# Nanobody substitutions against a gamma-butyrobetaine hydroxylase-like domain

The target is a bacterial gamma-butyrobetaine hydroxylase-like N-terminal domain-containing protein.

Target sequence: MAPDPRVYPSDIGPSEDERNLRVVWGDGVVSEYDPRSLRILCPCAGCVDEMTGERTLKAETVERGVYPTAIHYVGQYALQFVWSDGHSTGLYTFEYLREIWDRSVHEA

Starting nanobody, numbered sequentially: EVQLVESGGGVVQPGGSLRLSCAASGFIFKLNSMYWYRQAAGIERELIASINLFGRTKYVDSVKGRFTISRDNSENTMYLQMNSLRAEDTGLYYCAKLKPDPSAEYRVPTEENLVWGQGTLVTVSS

In silico complex, binder last:
């Protein structure tokens, strides 16, 4: 019934230093995402092979200065990022965004 | 409903200054790039300045060094400080933002992809 607070954002916006995207989750965790890292991790069919799950986007093709020009809510479960390179097909579910953060914390 | 309301236009002498405001509502202002366009009589609207959600700015050459775009996310307001105004700066000034459209594969700001305000008139005359 109620959404899982771990994957329900209460706030999304630029970080205080204006370099990263910041998400505050319903469980109180705060995550930050480097824009280029998010662009490299785009989950759309042009960036990930639908059949194998293998990432087809090559990181070296992504501009170092890439940034989102807009971020739109999609329903109550995802964000659409519109990127400065024109790319806009990535639908980042809140679960995916939380997974990216949780893995980065474990690997550090 | 998205609303963009420009204000601050007026009549000013060459070399003068004006500060335009764009009050925004009906969307999450801090997650959107914002744009200033202007339109002289008989000419298509032209992009003159942009500011992204991280505060980074771009300008066309004709206004670089004279105009400064800025934003205040706590007030949901974008600004355009216009200094050293010239007669050629006369026109209607519009603020704009990119429409949400999750079905589009590639999106850059174009007249069809933007939501527009109603404009504020700037007249530079001696």
């Amino acid at each position: 019934m109620a959404p899982d607070p771990r994957v329900y954002p209460s706030d999304i916006g630029p970080s205080e230093d204006e370099r990263n995207l910041r998400v505050v989750w319903g469980d109180g965790v705060v995550s930050e995402y480097d824009p280029r890292s998010l662009r490299i991790l785009c989950p759309c069919a042009g960036c990930v092979d639908e059949m194998t799950g293998e990432r087809t986007l090559k990181a070296e093709t992504v501009e170092r200065g890439v940034y989102p020009t807009a971020i739109h809510y999609v329903g109550q479960y995802a964000l659409q990022f519109v990127w400065s390179d024109g790319h806009s097909t990535g639908l980042y579910t809140f679960e995916y965004l939380r997974e990216i953060w949780d893995r980065s914390v474990h690997e550090a | 409903e998205v609303q963009l309301v420009e204000s601050g236009g007026g009549v000013v002498q060459p070399g003068g200054s004006l500060r335009l405001s764009c009050a925004a509502s009906g969307f999450i202002f801090k997650l959107n790039s914002m744009y200033w366009y202007r339109q002289a009589a008989g000419i298509e609207r032209e992009l003159i300045a942009s500011i992204n959600l991280f505060g980074r700015t771009k300008y066309v050459d004709s206004v670089k060094g004279r105009f400064t775009i800025s934003r205040d996310n706590s007030e949901n307001t974008m600004y355009l400080q216009m200094n050293s105004l010239r007669a050629e700066d006369t026109g209607l000034y519009y603020c704009a933002k990119l429409k949400p459209d999750p079905s589009a594969e590639y999106r850059v700001p174009t007249e069809e992809n933007l939501v527009w305000g109603q404009g504020t008139l700037v007249t530079v005359s001696s």

All structures and binding outcomes here are computed predictions, not measurements.

## Variant 1

In the binder's CDR2, L53 contacts target P68, T69 and I71, while F54 sits among target P14, E18, N20, P35 and P68. Binder R56 and P102 only graze the surface. What do L53I, F54Y, R56K and P102L do?

Result: Predicted affinity decreases sharply, and the starting design remains the reference. No reliable pose emerges. Although the CDR2 substitutions are conservative, altered branching or an added hydroxyl may fit poorly.

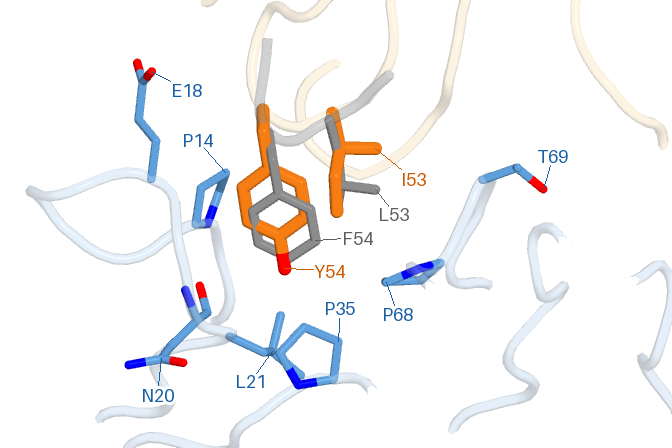
F54Y and L53I near target P14, N20, P35 and P68, with old side chains gray, new ones orange and target residues blue. Here and below, any dashes link polar atoms that lie close in one sampled model; only those that persist from model to model count as bonds in the text.

## Variant 2

In CDR3, binder E105 and R107 form backbone hydrogen bonds with target S88 and G86, respectively, and Y106 rests against target G86 and H87. What if F54Y accompanies E105L, Y106T and R107N?

Result: The calculation strongly disfavors the variant and cannot place it confidently. F54Y is common to both losses so far, which suggests a cost without isolating it.

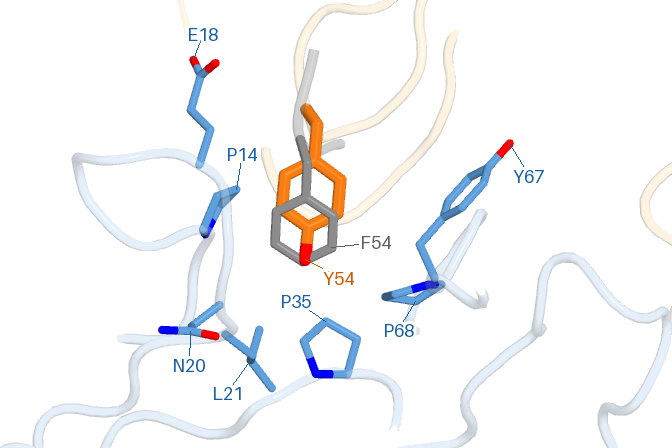
F54Y among target P14, E18, N20, P35 and P68.

## Variant 3

Binder N32 lightly touches target T69, A70 and H72, and the A104 backbone bonds to target S88. How do N32Y, F54R, P102L and A104K fare together?

Result: Predicted binding is greatly reduced, with no dependable pose. Charged arginine may be a poor replacement for a ring surrounded by target prolines.

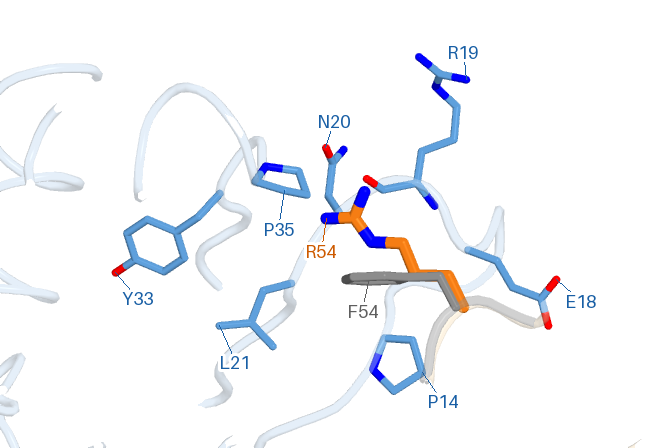
F54R overlaid on the reference pose, near target P14, E18, N20 and P35.

## Variant 4

Binder S33 bonds to the backbone of target T69 through both its backbone and its side chain, while P100 leans on target H72. What follows from S33D and P100A?

Result: Predicted affinity falls steeply, and the binding geometry is uncertain. Aspartate cannot ordinarily donate a side-chain hydrogen bond as serine does, and alanine may loosen CDR3.

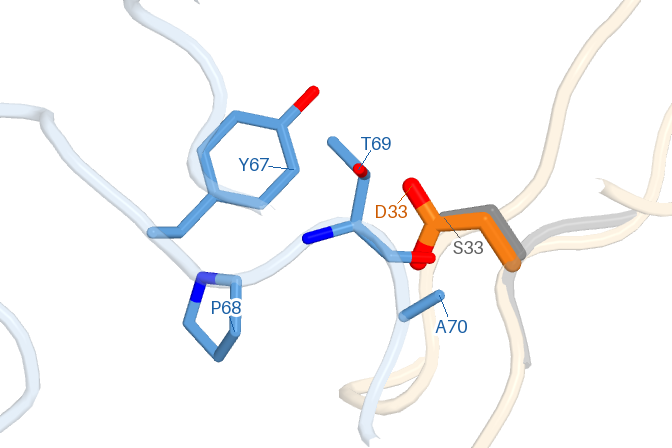
S33D beside target Y67, P68, T69 and A70.

## Variant 5

Binder L31 contacts target I12 and I71, pairing backbones with the latter, and the D101 backbone bonds to target Q80. What is the effect of L31F, S33G, D101T and Y106S?

Result: Predicted binding is reduced. The new contacts cannot be read reliably, but phenylalanine may crowd the target isoleucines, and glycine lacks the hydroxyl that bonds to target T69.

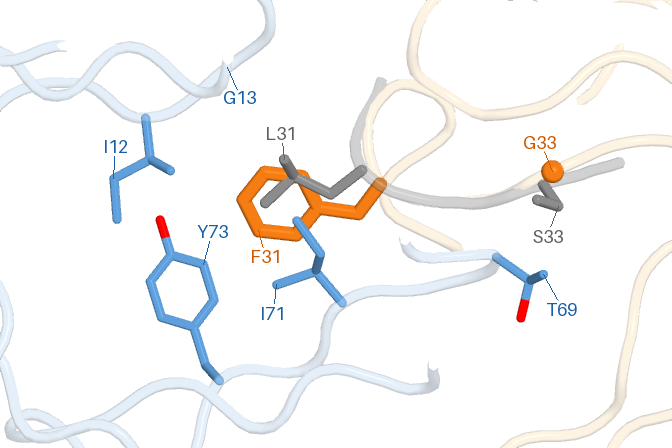
L31F and S33G near target I12, T69 and I71.

## Variant 6

Binder I28 lies against target Y73, and Y35 just brushes target T69. How does the design respond to I28L, Y35F, F54D and Y106N?

Result: This set is strongly disfavored by the calculation and has no settled pose. Aspartate at binder position 54 would remove aromatic packing and bring negative charge near target E18, both plausible costs.

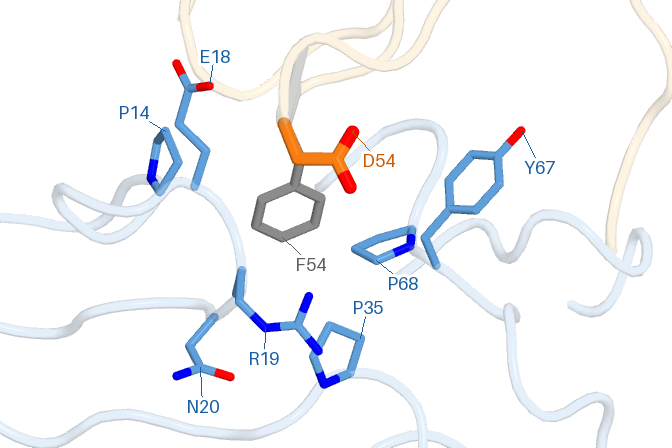
F54D superimposed on the reference pose, near target P14, E18, N20 and P68.

## Variant 7

I28L and L31I reshape the binder side chains touching target Y73, I12 and I71, while Y35G and R56K alter marginal contacts with target T69 and E18. What is their joint effect?

Result: A large decrease in predicted affinity follows, without a trustworthy pose. Branching near the backbone may disturb binder position 31, or losing the Y35 ring may weaken the nanobody's own packing.

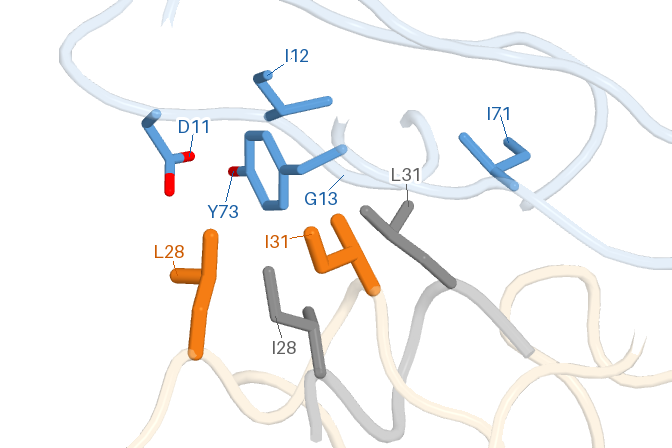
L31I and I28L beside target I12, I71 and Y73.

## Variant 8

Binder K30 forms a salt bridge with target D11 and touches target G13, while P100 meets target H72. What happens with K30F and P100R?

Result: Predicted binding is much reduced, and the placement is unresolved. Phenylalanine cannot form the salt bridge, a likely contributor.

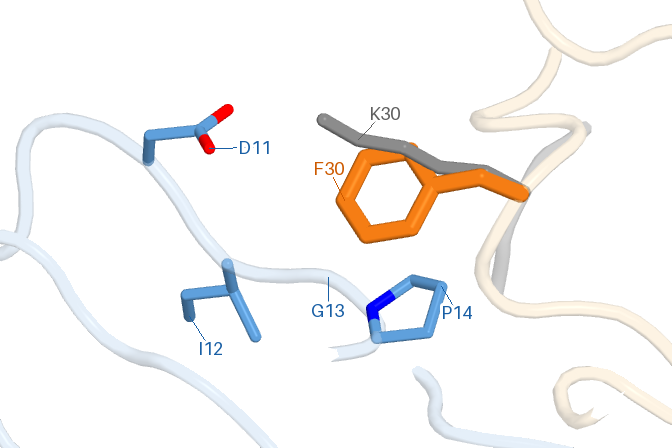
K30F laid onto the reference pose, beside target D11 and G13.

## Variant 9

Binder E105 touches target T89 and bonds to target S88 through its backbone. What if E105K is paired with P100R, at the contact with target H72?

Result: Predicted affinity increases greatly, and this variant becomes the reference. Binder R100 keeps the contact with target H72 and adds a hydrogen bond to the target Y73 backbone, while K105 preserves the glutamate's contacts. Binder L98 now touches target T69, and the Y106 backbone bonds to target S88. The added bonds may explain the gain, though neither substitution is isolated. Since P100R is accommodated here, K30F looks the likelier problem in variant 8.

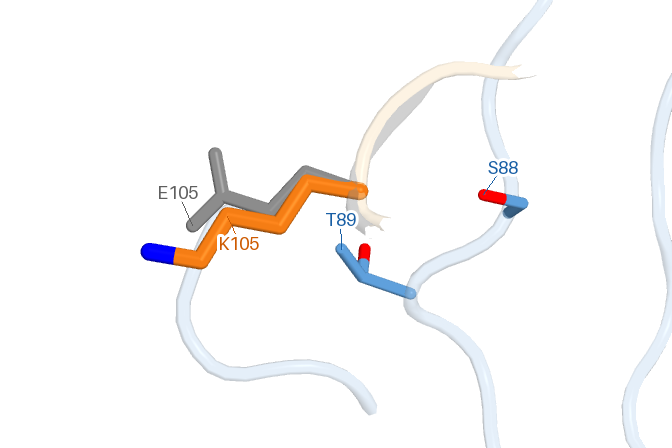
E105K beside target S88 and T89.

## Variant 10

Binder K30 pairs with target D11, and K105 meets target S88 and T89. How do the charge-preserving substitutions K30R and K105R compare with the new reference?

Result: The pair is disfavored by the calculation. Binder R30 retains the salt bridge and adds a bond to the target I12 backbone. However, R105 loses its backbone-to-backbone bond with target S88, and binder L98 loses contact with target T69. These losses may outweigh the addition.

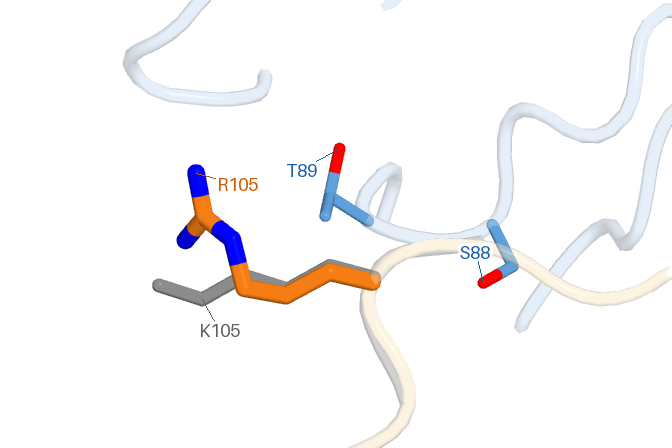
K105R next to target S88 and T89.

## Variant 11

Binder N52 rests on target Y67, Y106 meets target G86 and S88, and R107 contacts target V82, G86 and S88. What comes of K30F, N52D, Y106R and R107Y?

Result: Predicted affinity drops sharply, and no convincing complex appears. Removing the salt bridge to target D11 is again a suspect, which leaves the other substitutions hard to judge.

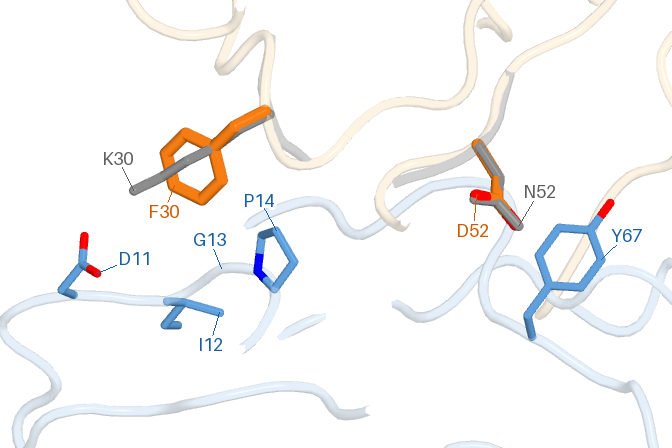
K30F and N52D overlaid on the reference pose, near target D11, G13 and Y67.

## Variant 12

Binder I28 touches target Y73, Y106 and R107 lie along target G86 and S88, and T110 has no stable target contact. What do I28P, Y106R, R107V and T110D change?

Result: Predicted binding is improved, and all four pass into the new reference. Binder P28 still touches target Y73, now joined by binder L31. R106 trades a backbone bond to target S88 for a side-chain bond to the target D85 backbone. V107 keeps the contacts with target V82, G86 and S88, suggesting that arginine's length and charge are unnecessary there. Binder D110 has no steady partner, so contacts reveal no role for it.

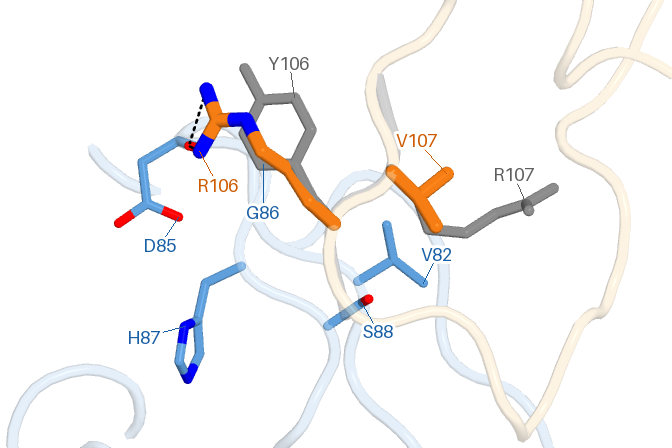
R107V and Y106R against target V82, D85, G86 and S88.

## Variant 13

Binder P28 sits against target Y73, while Y35 skims target T69. Where do P28E and Y35T lead?

Result: Predicted affinity decreases. Binder E28 still reaches target Y73, but T35 makes no lasting contact and V107 no longer rests on target S88. Losing proline's rigidity or tyrosine's bulk may shift the loops.

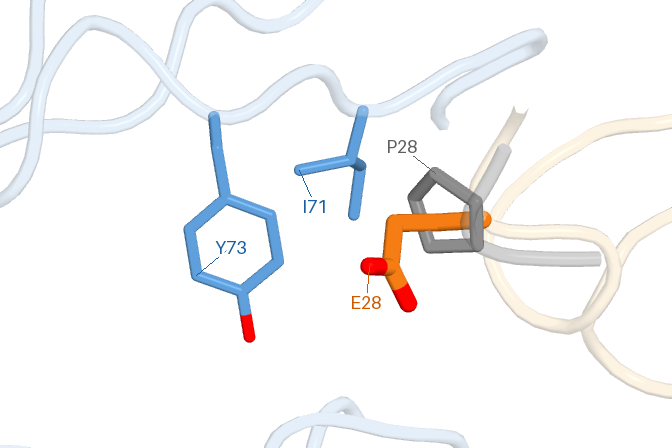
P28E near target I71 and Y73.

## Variant 14

Binder F54 occupies the target's proline-rich site, V107 contacts target V82, G86 and S88, and Y35 and K97 graze target T69 and H72, respectively. How do Y35S, F54K, K97H and V107H fare?

Result: They are heavily disfavored by the calculation, which finds no reliable arrangement. Every F54 replacement so far accompanies a large loss, suggesting a preference for phenylalanine itself.

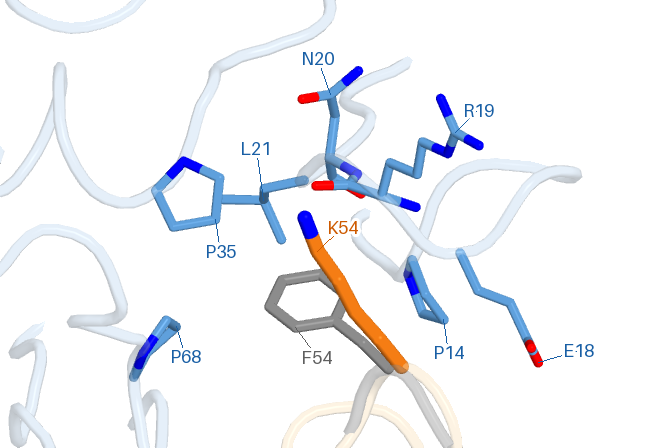
F54K placed on the reference pose, among target P14, E18, P35 and P68.

## Variant 15

Binder N32 lightly touches target T69 through H72, while R100 contacts target H72 and bonds to the target Y73 backbone. What do N32H and R100Y do?

Result: Predicted binding is essentially unchanged, and the reference stays. Binder H32 settles against target A70. Y100 retains contact with target H72 but lacks the bond to target Y73, and binder L31 also loses its contact there. The gain and losses may cancel.

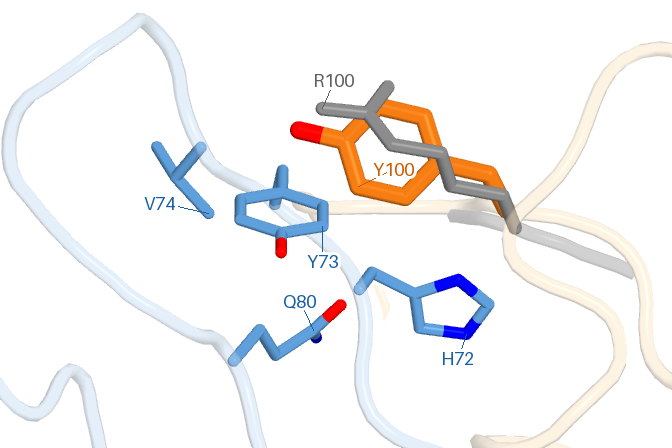
R100Y among target H72, Y73, V74 and Q80.

## Variant 16

Binder L53 lies against target P68 and T69. What if R100Y comes with L53V instead?

Result: Predicted binding is reduced. The shorter V53 only grazes the target, and Y100 again lacks the bond to target Y73. Binder K30 gains contact with target P14, while V107 loses it with target S88. Looser packing at position 53 may be responsible, or Y100 may need H32 to compensate.

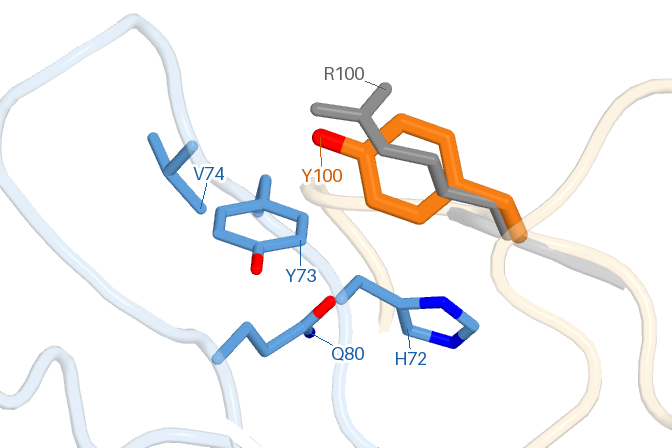
R100Y beside target H72, Y73 and Q80.

## Variant 17

Binder P28 touches target Y73, K30 pairs with target D11, and R106 and V107 bond to target D85 and G86, respectively. What follows from P28I, K30F, R106Y and V107Q?

Result: Predicted affinity decreases greatly, leaving no credible pose. Two substitutions restore starting residues, while K30F once more removes the salt bridge, a probable part of the loss.

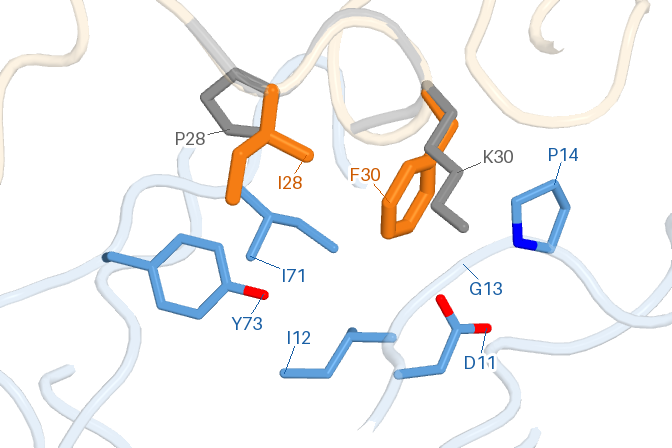
K30F and P28I superimposed on the reference pose, near target D11, G13 and Y73.

## Variant 18

Binder L31 nestles among target I12, I71 and Y73, and N32 skims the same strand as target I71. Binder R100 and A104 bond to target Y73 and S88, respectively. How do L31K, N32I, R100K and A104L perform?

Result: The calculation strongly disfavors them, and the pose is uncertain. Placing lysine's charge against the target isoleucines is one plausible cause.

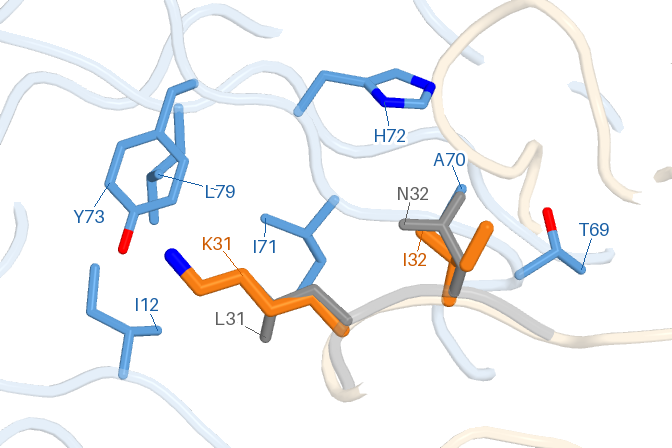
L31K and N32I overlaid on the reference pose, near target I12, A70, I71 and Y73.

## The best design

Variant 12 is the best overall, with predicted binding greatly improved over the start. It carries I28P, P100R, E105K, Y106R, R107V and T110D.

Final sequence: EVQLVESGGGVVQPGGSLRLSCAASGFPFKLNSMYWYRQAAGIERELIASINLFGRTKYVDSVKGRFTISRDNSENTMYLQMNSLRAEDTGLYYCAKLKRDPSAKRVVPDEENLVWGQGTLVTVSS

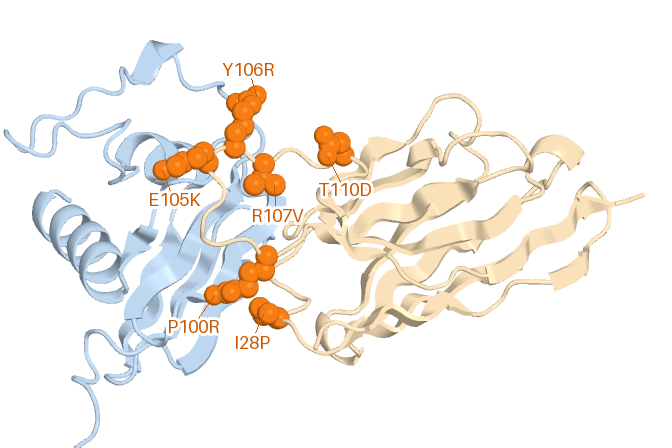
The final complex, with the target pale blue, the binder pale orange and side chains that differ from the start as orange spheres.

## What does this target want from a binder?

In CDR1 and CDR2, the predictions favor keeping lysine at 30 for target D11, leucine at 31 for target I12 and I71, serine at 33 for the target T69 backbone, and leucine at 53 and phenylalanine at 54 around target P68. Proline is accommodated at binder position 28, against target Y73.

In CDR3, they favor arginines at 100 and 106, which reach the backbones of target Y73 and D85. Lysine at binder position 105 and a compact valine at 107 preserve backbone bonds to target S88 and G86.

The predictions disfavor variants that replace binder F54, even with tyrosine, or that put phenylalanine at 30, charge at 31 or 33, or a small residue at 35. Because the substitutions all come in groups, each single-position preference remains an inference.